# Side chain by side chain: a minibinder for a DUF4937 protein

The target was a DUF4937 domain-containing protein from Bacillaceae.

Target sequence: MIIKKVICHVKDGMDQTFSTGQERWADLRECKGFIAQYGGWSKDNVANIIAFWNDYQSYDNFNNLDHDLIYKRTNQKESIESINVRVEDINVRDSMYGIFINLQQSG

Starting binder sequence: MEELSKEEQKKLLKEFEEILDNPKKRKKLKKVLKKIGKKNGLKMFSITLSDSNLEIVAEILLIFWPDEEFRKEIKKILKK

Here is the predicted structure of the unmutated complex.
Amino acid sequence: MIIKKVICHVKDGMDQTFSTGQERWADLRECKGFIAQYGGWSKDNVANIIAFWNDYQSYDNFNNLDHDLIYKRTNQKESIESINVRVEDINVRDSMYGIFINLQQSG
Amino acid sequence: MEELSKEEQKKLLKEFEEILDNPKKRKKLKKVLKKIGKKNGLKMFSITLSDSNLEIVAEILLIFWPDEEFRKEIKKILKK
């Protein structure tokens, strides 16, 4: 299972623009190998997004074929001050609750 | 018992798949997940669940089973 963690520092006053744009990622529901995505604010202007993919190939296919098209439609680029992306391969389900809770703690 | 038996887990996973496959129940489930997130200090603004990988989504939901409120809300959804 692939876990993608994204931490976005959102520009002051643009939280609503960012969160509204995030609704566009609902297009993921139909992507092959997509499992789930959660988005939460860990503190003001710091968004944490975590996504779960079945395997690396499914994630890589999405990342190469669909990601930029969806991202462009979100108009989130203008709201983002900085972005950090990490991708991990995890075979242990027991750590997933801790990862989910870390959305709030790891600003 | 604290832990679910393999038989109990298997039954519960099938119940989760039933919820995920039902549009009305899926909508109620998303509201429950936002509530549980908020209770645990997550100011959630979005949840997206796969339409096709129901078995794997159900396995992720099992992570929330230790939460008493989650269990109560799931039982309500299953009863209609």

All structures and effects on binding described here were predicted by computer, not measured in a laboratory.

## 1. Leu42→Ile

After Leu42→Ile, the binder showed about the same predicted affinity as the starting design. Leu42, in a binder loop, rested against target Leu103. Isoleucine kept that contact and also reached target Gly40 and Gln104, but the wider footprint brought no evident benefit, and leucine stayed.

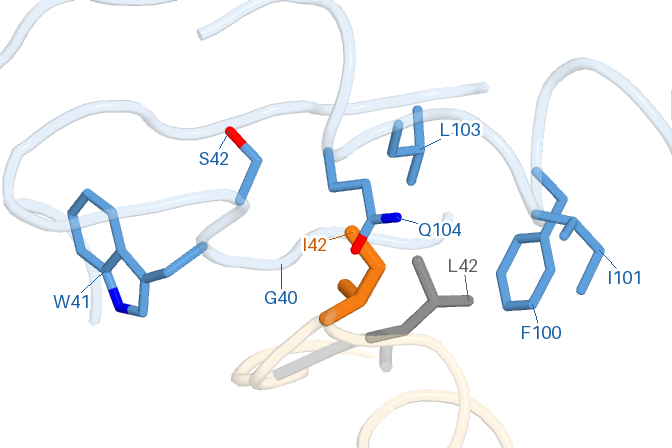
Leu42→Ile near target Gly40, Leu103 and Gln104, with the old side chain in gray, the new one in orange and target residues in blue. Throughout, dashed lines are the polar contacts of just the one model drawn; the text goes by what most predictions agree on, which may be fewer bonds.

## 2. Val57→Leu

In the computational screen, Val57→Leu was predicted to leave binding essentially unchanged. From the binder's third helix, either side chain leaned on target Ile35, suggesting that valine was already large enough. Binder Asn53 and Ile56 picked up contacts, while binder Leu42 lost touch with target Leu103. The substitution was not kept.

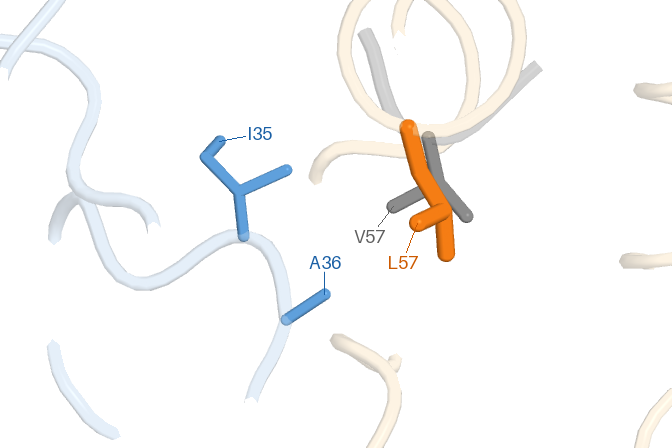
Val57→Leu beside target Ile35 and Ala36.

## 3. Leu49→Arg + Phe64→Tyr

The Leu49→Arg + Phe64→Tyr variant was expected to bind far more weakly than the starting design. Leu49, on the binder's strand, had grazed the target around Phe34 and Ala36, and Phe64, in the third helix, had nestled against target Tyr97 and Phe100.

The variant could not be placed reliably on the target and was dropped. Added charge or polarity may have suited these largely hydrophobic surfaces poorly, but neither substitution was tested alone.

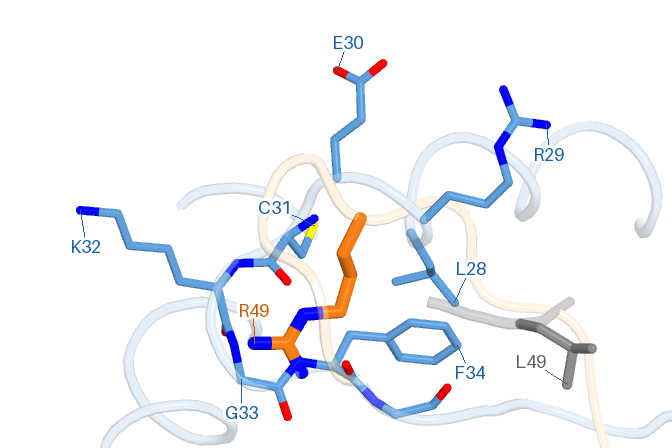
Leu49→Arg, superimposed on the earlier design's pose, near target Arg29, Phe34 and Ile35.

## 4. Ile63→Ser

With Ile63→Ser, the binder gained predicted affinity over the starting design. Ile63, in the third helix, had made a hydrophobic contact with target Met96. Serine instead formed a hydrogen bond to the backbone of target Tyr97. Binder Asp67 also came to lie against that tyrosine, and binder Asn53 hydrogen-bonded to target Asn54.

A small polar side chain may have let the helix settle more favorably. This variant became the best design so far.

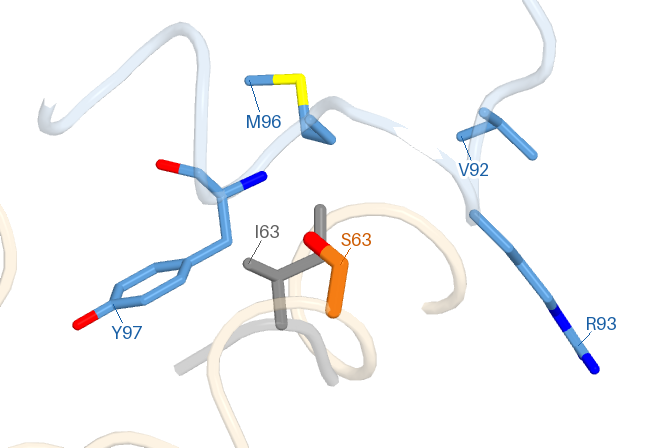
Ile63→Ser among target Val92, Arg93, Met96 and Tyr97.

## 5. Phe45→Val + Ile47→Pro

Phe45→Val + Ile47→Pro was predicted to weaken binding severely. Both positions lay on the binder's strand. Phe45 had fitted into a pocket that included target Phe18, Gln22 and Trp41, with its backbone hydrogen-bonded to target Gly39. Ile47 had only brushed target Gln37 and Tyr38.

No trustworthy complex emerged, and the pair was discarded. Valine offers much less bulk to fill a pocket, and proline lacks a backbone NH and tends to distort strands, so either could have been responsible.

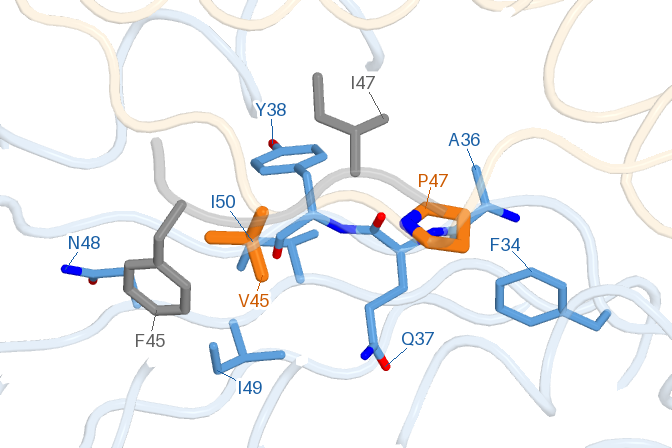
Phe45→Val + Ile47→Pro, overlaid on the earlier design's pose, near target Phe34, Gln37 and Tyr38.

## 6. Leu62→His

The Leu62→His variant was expected to bind about as tightly as the best design so far. Leu62, in the binder's third helix, only skimmed target Arg93, and histidine found no lasting partner, as might be expected at the edge of an interface. The hydrogen bond from binder Asn53 to target Asn54 disappeared without apparent cost. Leucine was retained.

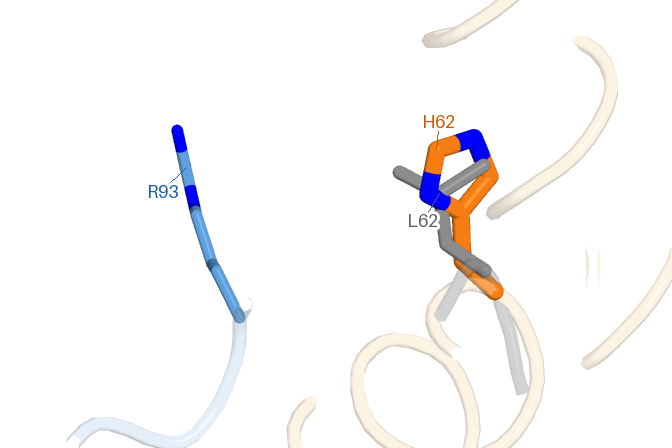
Leu62→His next to target Arg93.

## 7. Leu49→Phe + Ile60→Asn

After Leu49→Phe + Ile60→Asn, modelled affinity rose above that of the best design so far. On the binder's strand, Phe49 pressed against target Ala36 and Tyr38, where leucine had made only glancing contacts nearby. Binder Ile47 also settled onto that tyrosine. In the third helix, position 60 traded hydrophobic contacts, including target Ile35, Phe52 and Met96, for hydrogen bonds to target Ser95.

The larger ring, the new hydrogen bonds or both could explain the gain. Both substitutions were carried forward alongside Ser63.

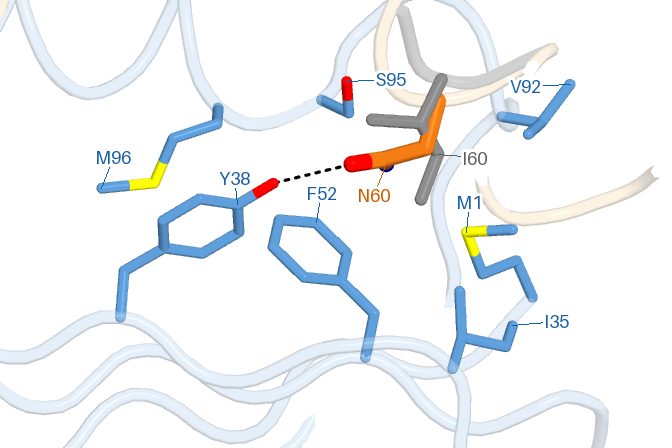
Ile60→Asn with target Ile35, Phe52, Ser95 and Met96.

## 8. Ile56→Glu

In the screen, Ile56→Glu was predicted to make little difference to binding. Glutamate preserved this third-helix position's contact with target Ile35 and added a salt bridge to target Arg93. Meanwhile, binder Gln9 lost its hydrogen bond to the same arginine, so one polar interaction may simply have replaced another. The best design so far stood.

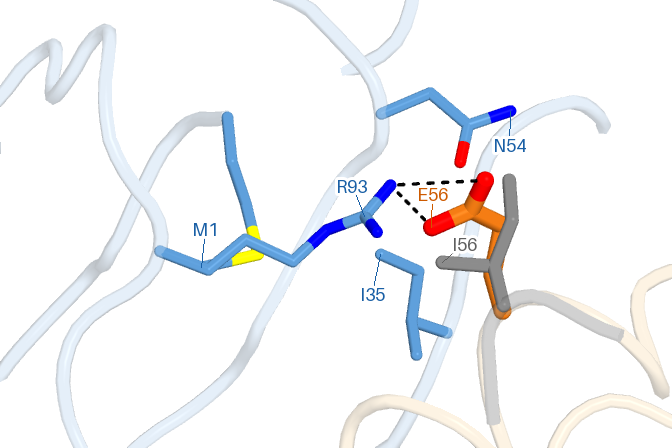
Ile56→Glu near target Ile35, Asn54 and Arg93.

## 9. Ser50→Thr + Ile56→Leu + Glu59→Arg

The Ser50→Thr + Ile56→Leu + Glu59→Arg variant was expected to hold the target about as well as the best design so far. In a binder loop, Thr50 kept serine's hydrogen bonds to the backbone of target Phe34 and Ile35 and added one to that of target Arg29.

In the third helix, Leu56 still met target Ile35, while Arg59 had no stable partner where glutamate had been marginal. The main interactions apparently survived, but none of the substitutions was adopted.

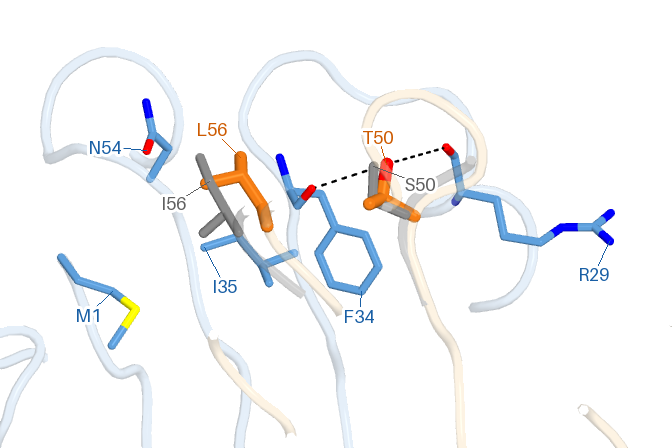
Ser50→Thr + Ile56→Leu beside target Arg29, Phe34, Ile35 and Asn54.

## 10. Gly37→Ser

After Gly37→Ser, computed affinity was roughly level with the best design so far. Serine gave the binder's second helix a firmer contact with target Phe100, which glycine had hardly reached. Losses elsewhere, including the contact between binder Leu42 and target Leu103, may have offset this. Glycine remained.

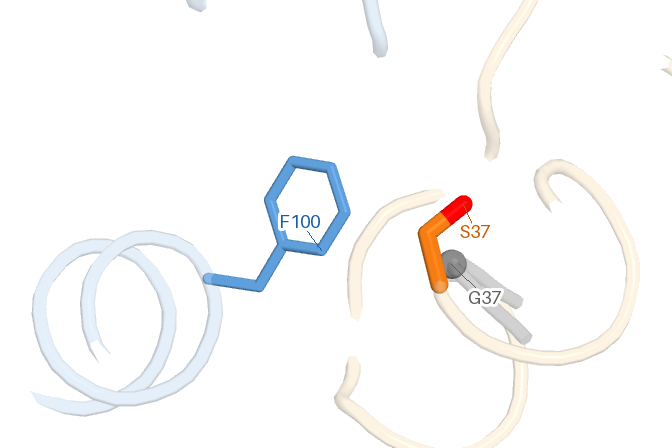
Gly37→Ser next to target Phe100.

## 11. Phe49→Val + Asn60→Tyr + Leu62→Tyr

Phe49→Val + Asn60→Tyr + Leu62→Tyr was predicted to weaken binding. Binder Val49 made only faint contacts where phenylalanine had covered target Ala36 and Tyr38. Binder Tyr60 gave up the hydrogen bonds to target Ser95 and lay against target Met1, Ile35 and Met96, much as isoleucine once had. Binder Tyr62 made no persistent contact.

The variant thus undid both features gained in variant 7, a plausible reason for the loss, though it did not show which mattered more. It was set aside.

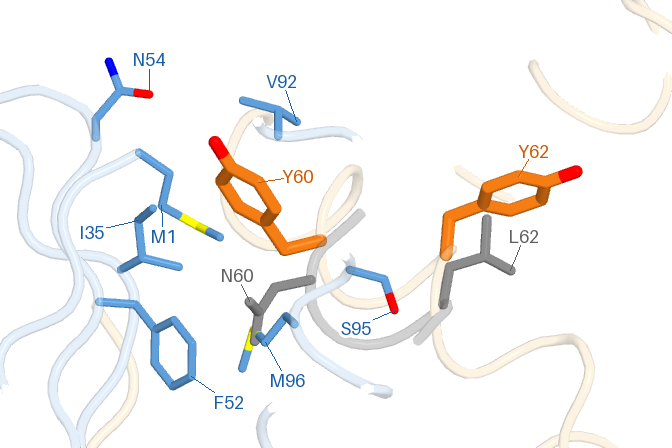
Asn60→Tyr + Leu62→Tyr with target Met1, Ile35, Ser95 and Met96.

## 12. Gly41→Lys + Val57→Arg

The Gly41→Lys + Val57→Arg variant was expected to bind more weakly than the best design so far. Contacts at the substituted sites did not explain why: binder loop position 41 still only brushed target Trp41 and Ser42, and helix position 57 still met target Ile35. The effect may have been indirect, since binder Met44 and Phe49 lost contact with target Phe100 and Tyr38, respectively. Neither substitution was kept.

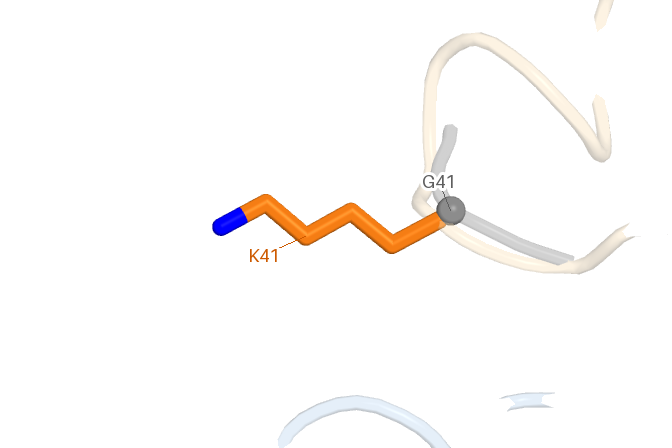
Gly41→Lys, with no target residue near enough to be drawn.

## 13. Phe45→Ile

With Phe45→Ile, the binder lost predicted affinity relative to the best design so far. Isoleucine maintained the strand's backbone hydrogen bond to target Gly39 and much of the pocket contact, but no longer reached target Ala47 or Ile49. Farther away, binder Asn60 lost its backbone hydrogen bond to target Ser95.

This lone substitution suggested that hydrophobicity was not enough, and that the pocket favored the length and flat shape of an aromatic ring. Phe45 stayed.

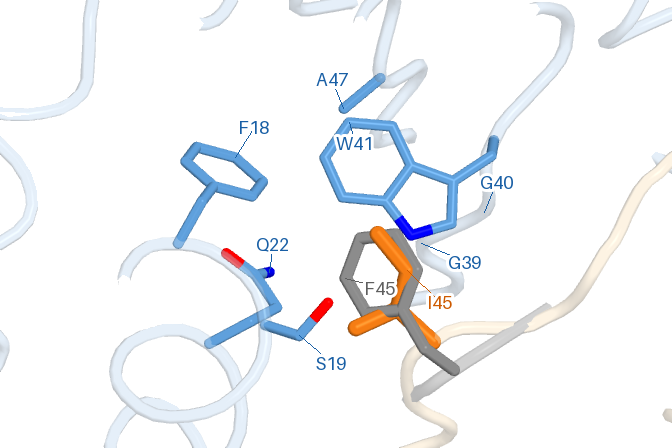
Phe45→Ile among target Phe18, Gln22, Trp41 and Ala47.

## 14. Gln9→Glu + Ser46→Phe + Ile47→Glu

In the screen, Gln9→Glu + Ser46→Phe + Ile47→Glu was predicted to weaken binding sharply. Gln9, in the binder's first helix, had hydrogen-bonded to target Arg93. On the strand, Ser46 had sat against target Gln22 while pairing with the backbone of target Gly39, and Ile47 had rested on target Tyr38.

The prediction gave no dependable binding arrangement, and the variant was dropped. Crowding at position 46 or a charge at position 47 might have disrupted strand pairing, but the individual effects could not be separated.

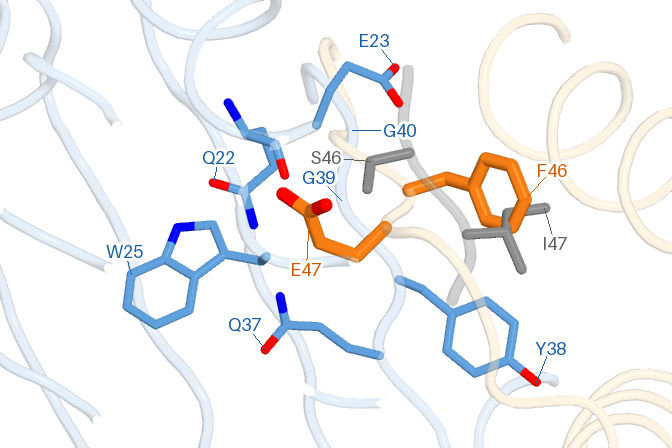
Ser46→Phe + Ile47→Glu, placed on the earlier design's pose, near target Gln22, Trp25, Tyr38 and Gly39.

## 15. Leu42→Ile + Ile56→Glu + Lys80→Ser

The Leu42→Ile + Ile56→Glu + Lys80→Ser variant was expected to bind more tightly than the best design so far. Binder Ile42 kept target Gly40 and Leu103 as neighbors and exchanged target Phe100 for Ser42 and Gln104. Binder Glu56 again formed a salt bridge with target Arg93. Position 80, at the binder's C-terminus, had no consistent target contact before or after. Elsewhere, binder Lys43 gained contact with target Trp41, and binder Asn60 with target Tyr38.

The first two substitutions had each been neutral alone, although Leu42→Ile was tried in an earlier background. The contacts did not settle why the combination helped. All three were carried forward.

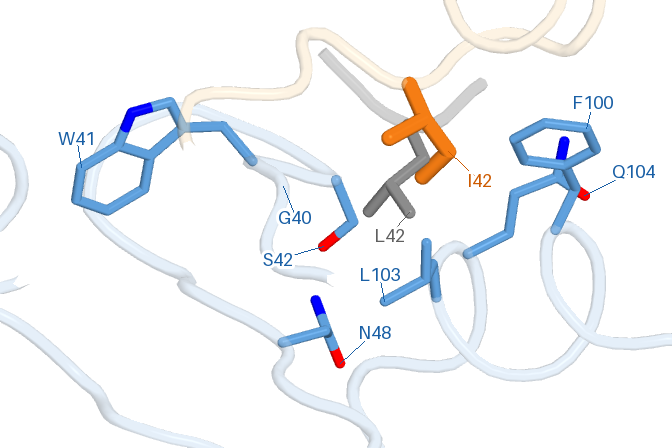
Leu42→Ile near target Gly40, Ser42, Phe100, Leu103 and Gln104.

## 16. Met44→Phe + Phe64→Leu

After Met44→Phe + Phe64→Leu, predicted affinity roughly matched the best design so far. On the binder's strand, Phe44 retained methionine's contact with target Tyr38 and extended to target Gly39 and Phe100. In the third helix, Leu64 stayed on target Phe100 but left target Tyr38 and Ile99 for Tyr97. Adding one ring may have compensated for removing another on the same patch. The pair was not adopted.

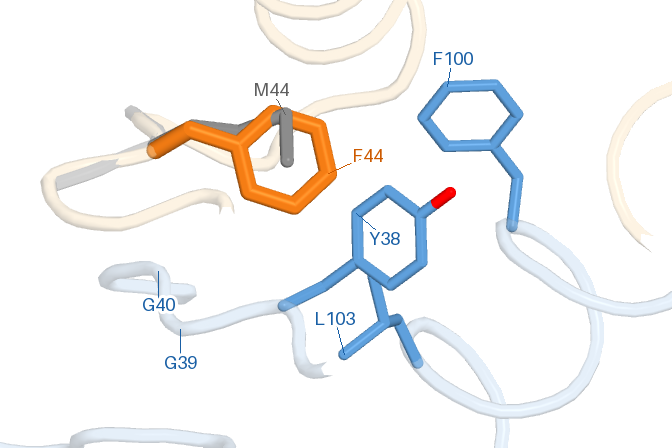
Met44→Phe beside target Tyr38, Gly39 and Phe100.

## The final design and what the target wants

The best design overall was variant 15, carrying Leu42→Ile + Leu49→Phe + Ile56→Glu + Ile60→Asn + Ile63→Ser + Lys80→Ser. It was predicted to bind far better than the starting design, with a confidently modelled interface.

Final binder sequence: MEELSKEEQKKLLKEFEEILDNPKKRKKLKKVLKKIGKKNGIKMFSITFSDSNLEEVAENLLSFWPDEEFRKEIKKILKS

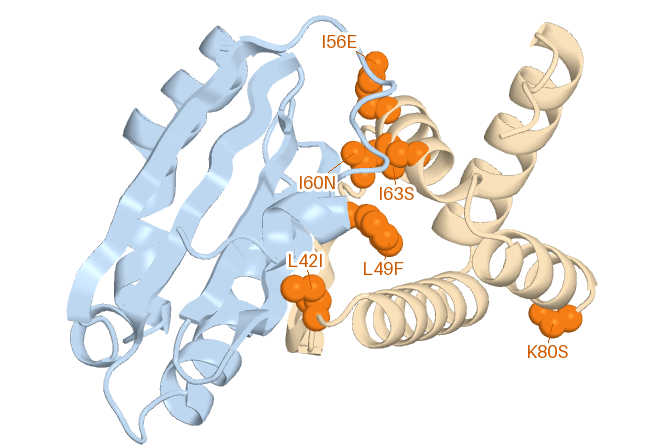
The final complex, with the target in pale blue, the binder in pale orange and side chains that differ from the start as orange spheres.

The predictions favored a binder strand and adjoining loop that paired with the target's backbone, with binder positions 43, 45, 46, 48 and 50 hydrogen-bonding along target Trp41, Gly39, Gln37 and Ile35. Binder position 45 did best with phenylalanine in the pocket by target Phe18 and Trp41. Hydrophobic side chains at binder positions 44, 47, 49 and 64 surrounded target Tyr38, with Phe64 also reaching target Phe100.

Along the binder's third helix, the predictions favored some polarity. Serine outperformed isoleucine at position 63, while Asn60 and Glu56 arrived only as parts of successful combinations. Their partners could shift: in the final model, Ser63 rested on target Met96, Asn60 hydrogen-bonded to target Tyr38, and both Glu56 and Glu59 formed salt bridges with target Arg93.

The clearest thing to avoid was a smaller, branched side chain at binder position 45. Combined substitutions also argued, less directly, for caution with bulk at 46, proline or charge at 47, and arginine or valine at 49. Every variant with a severe predicted loss had altered this strand.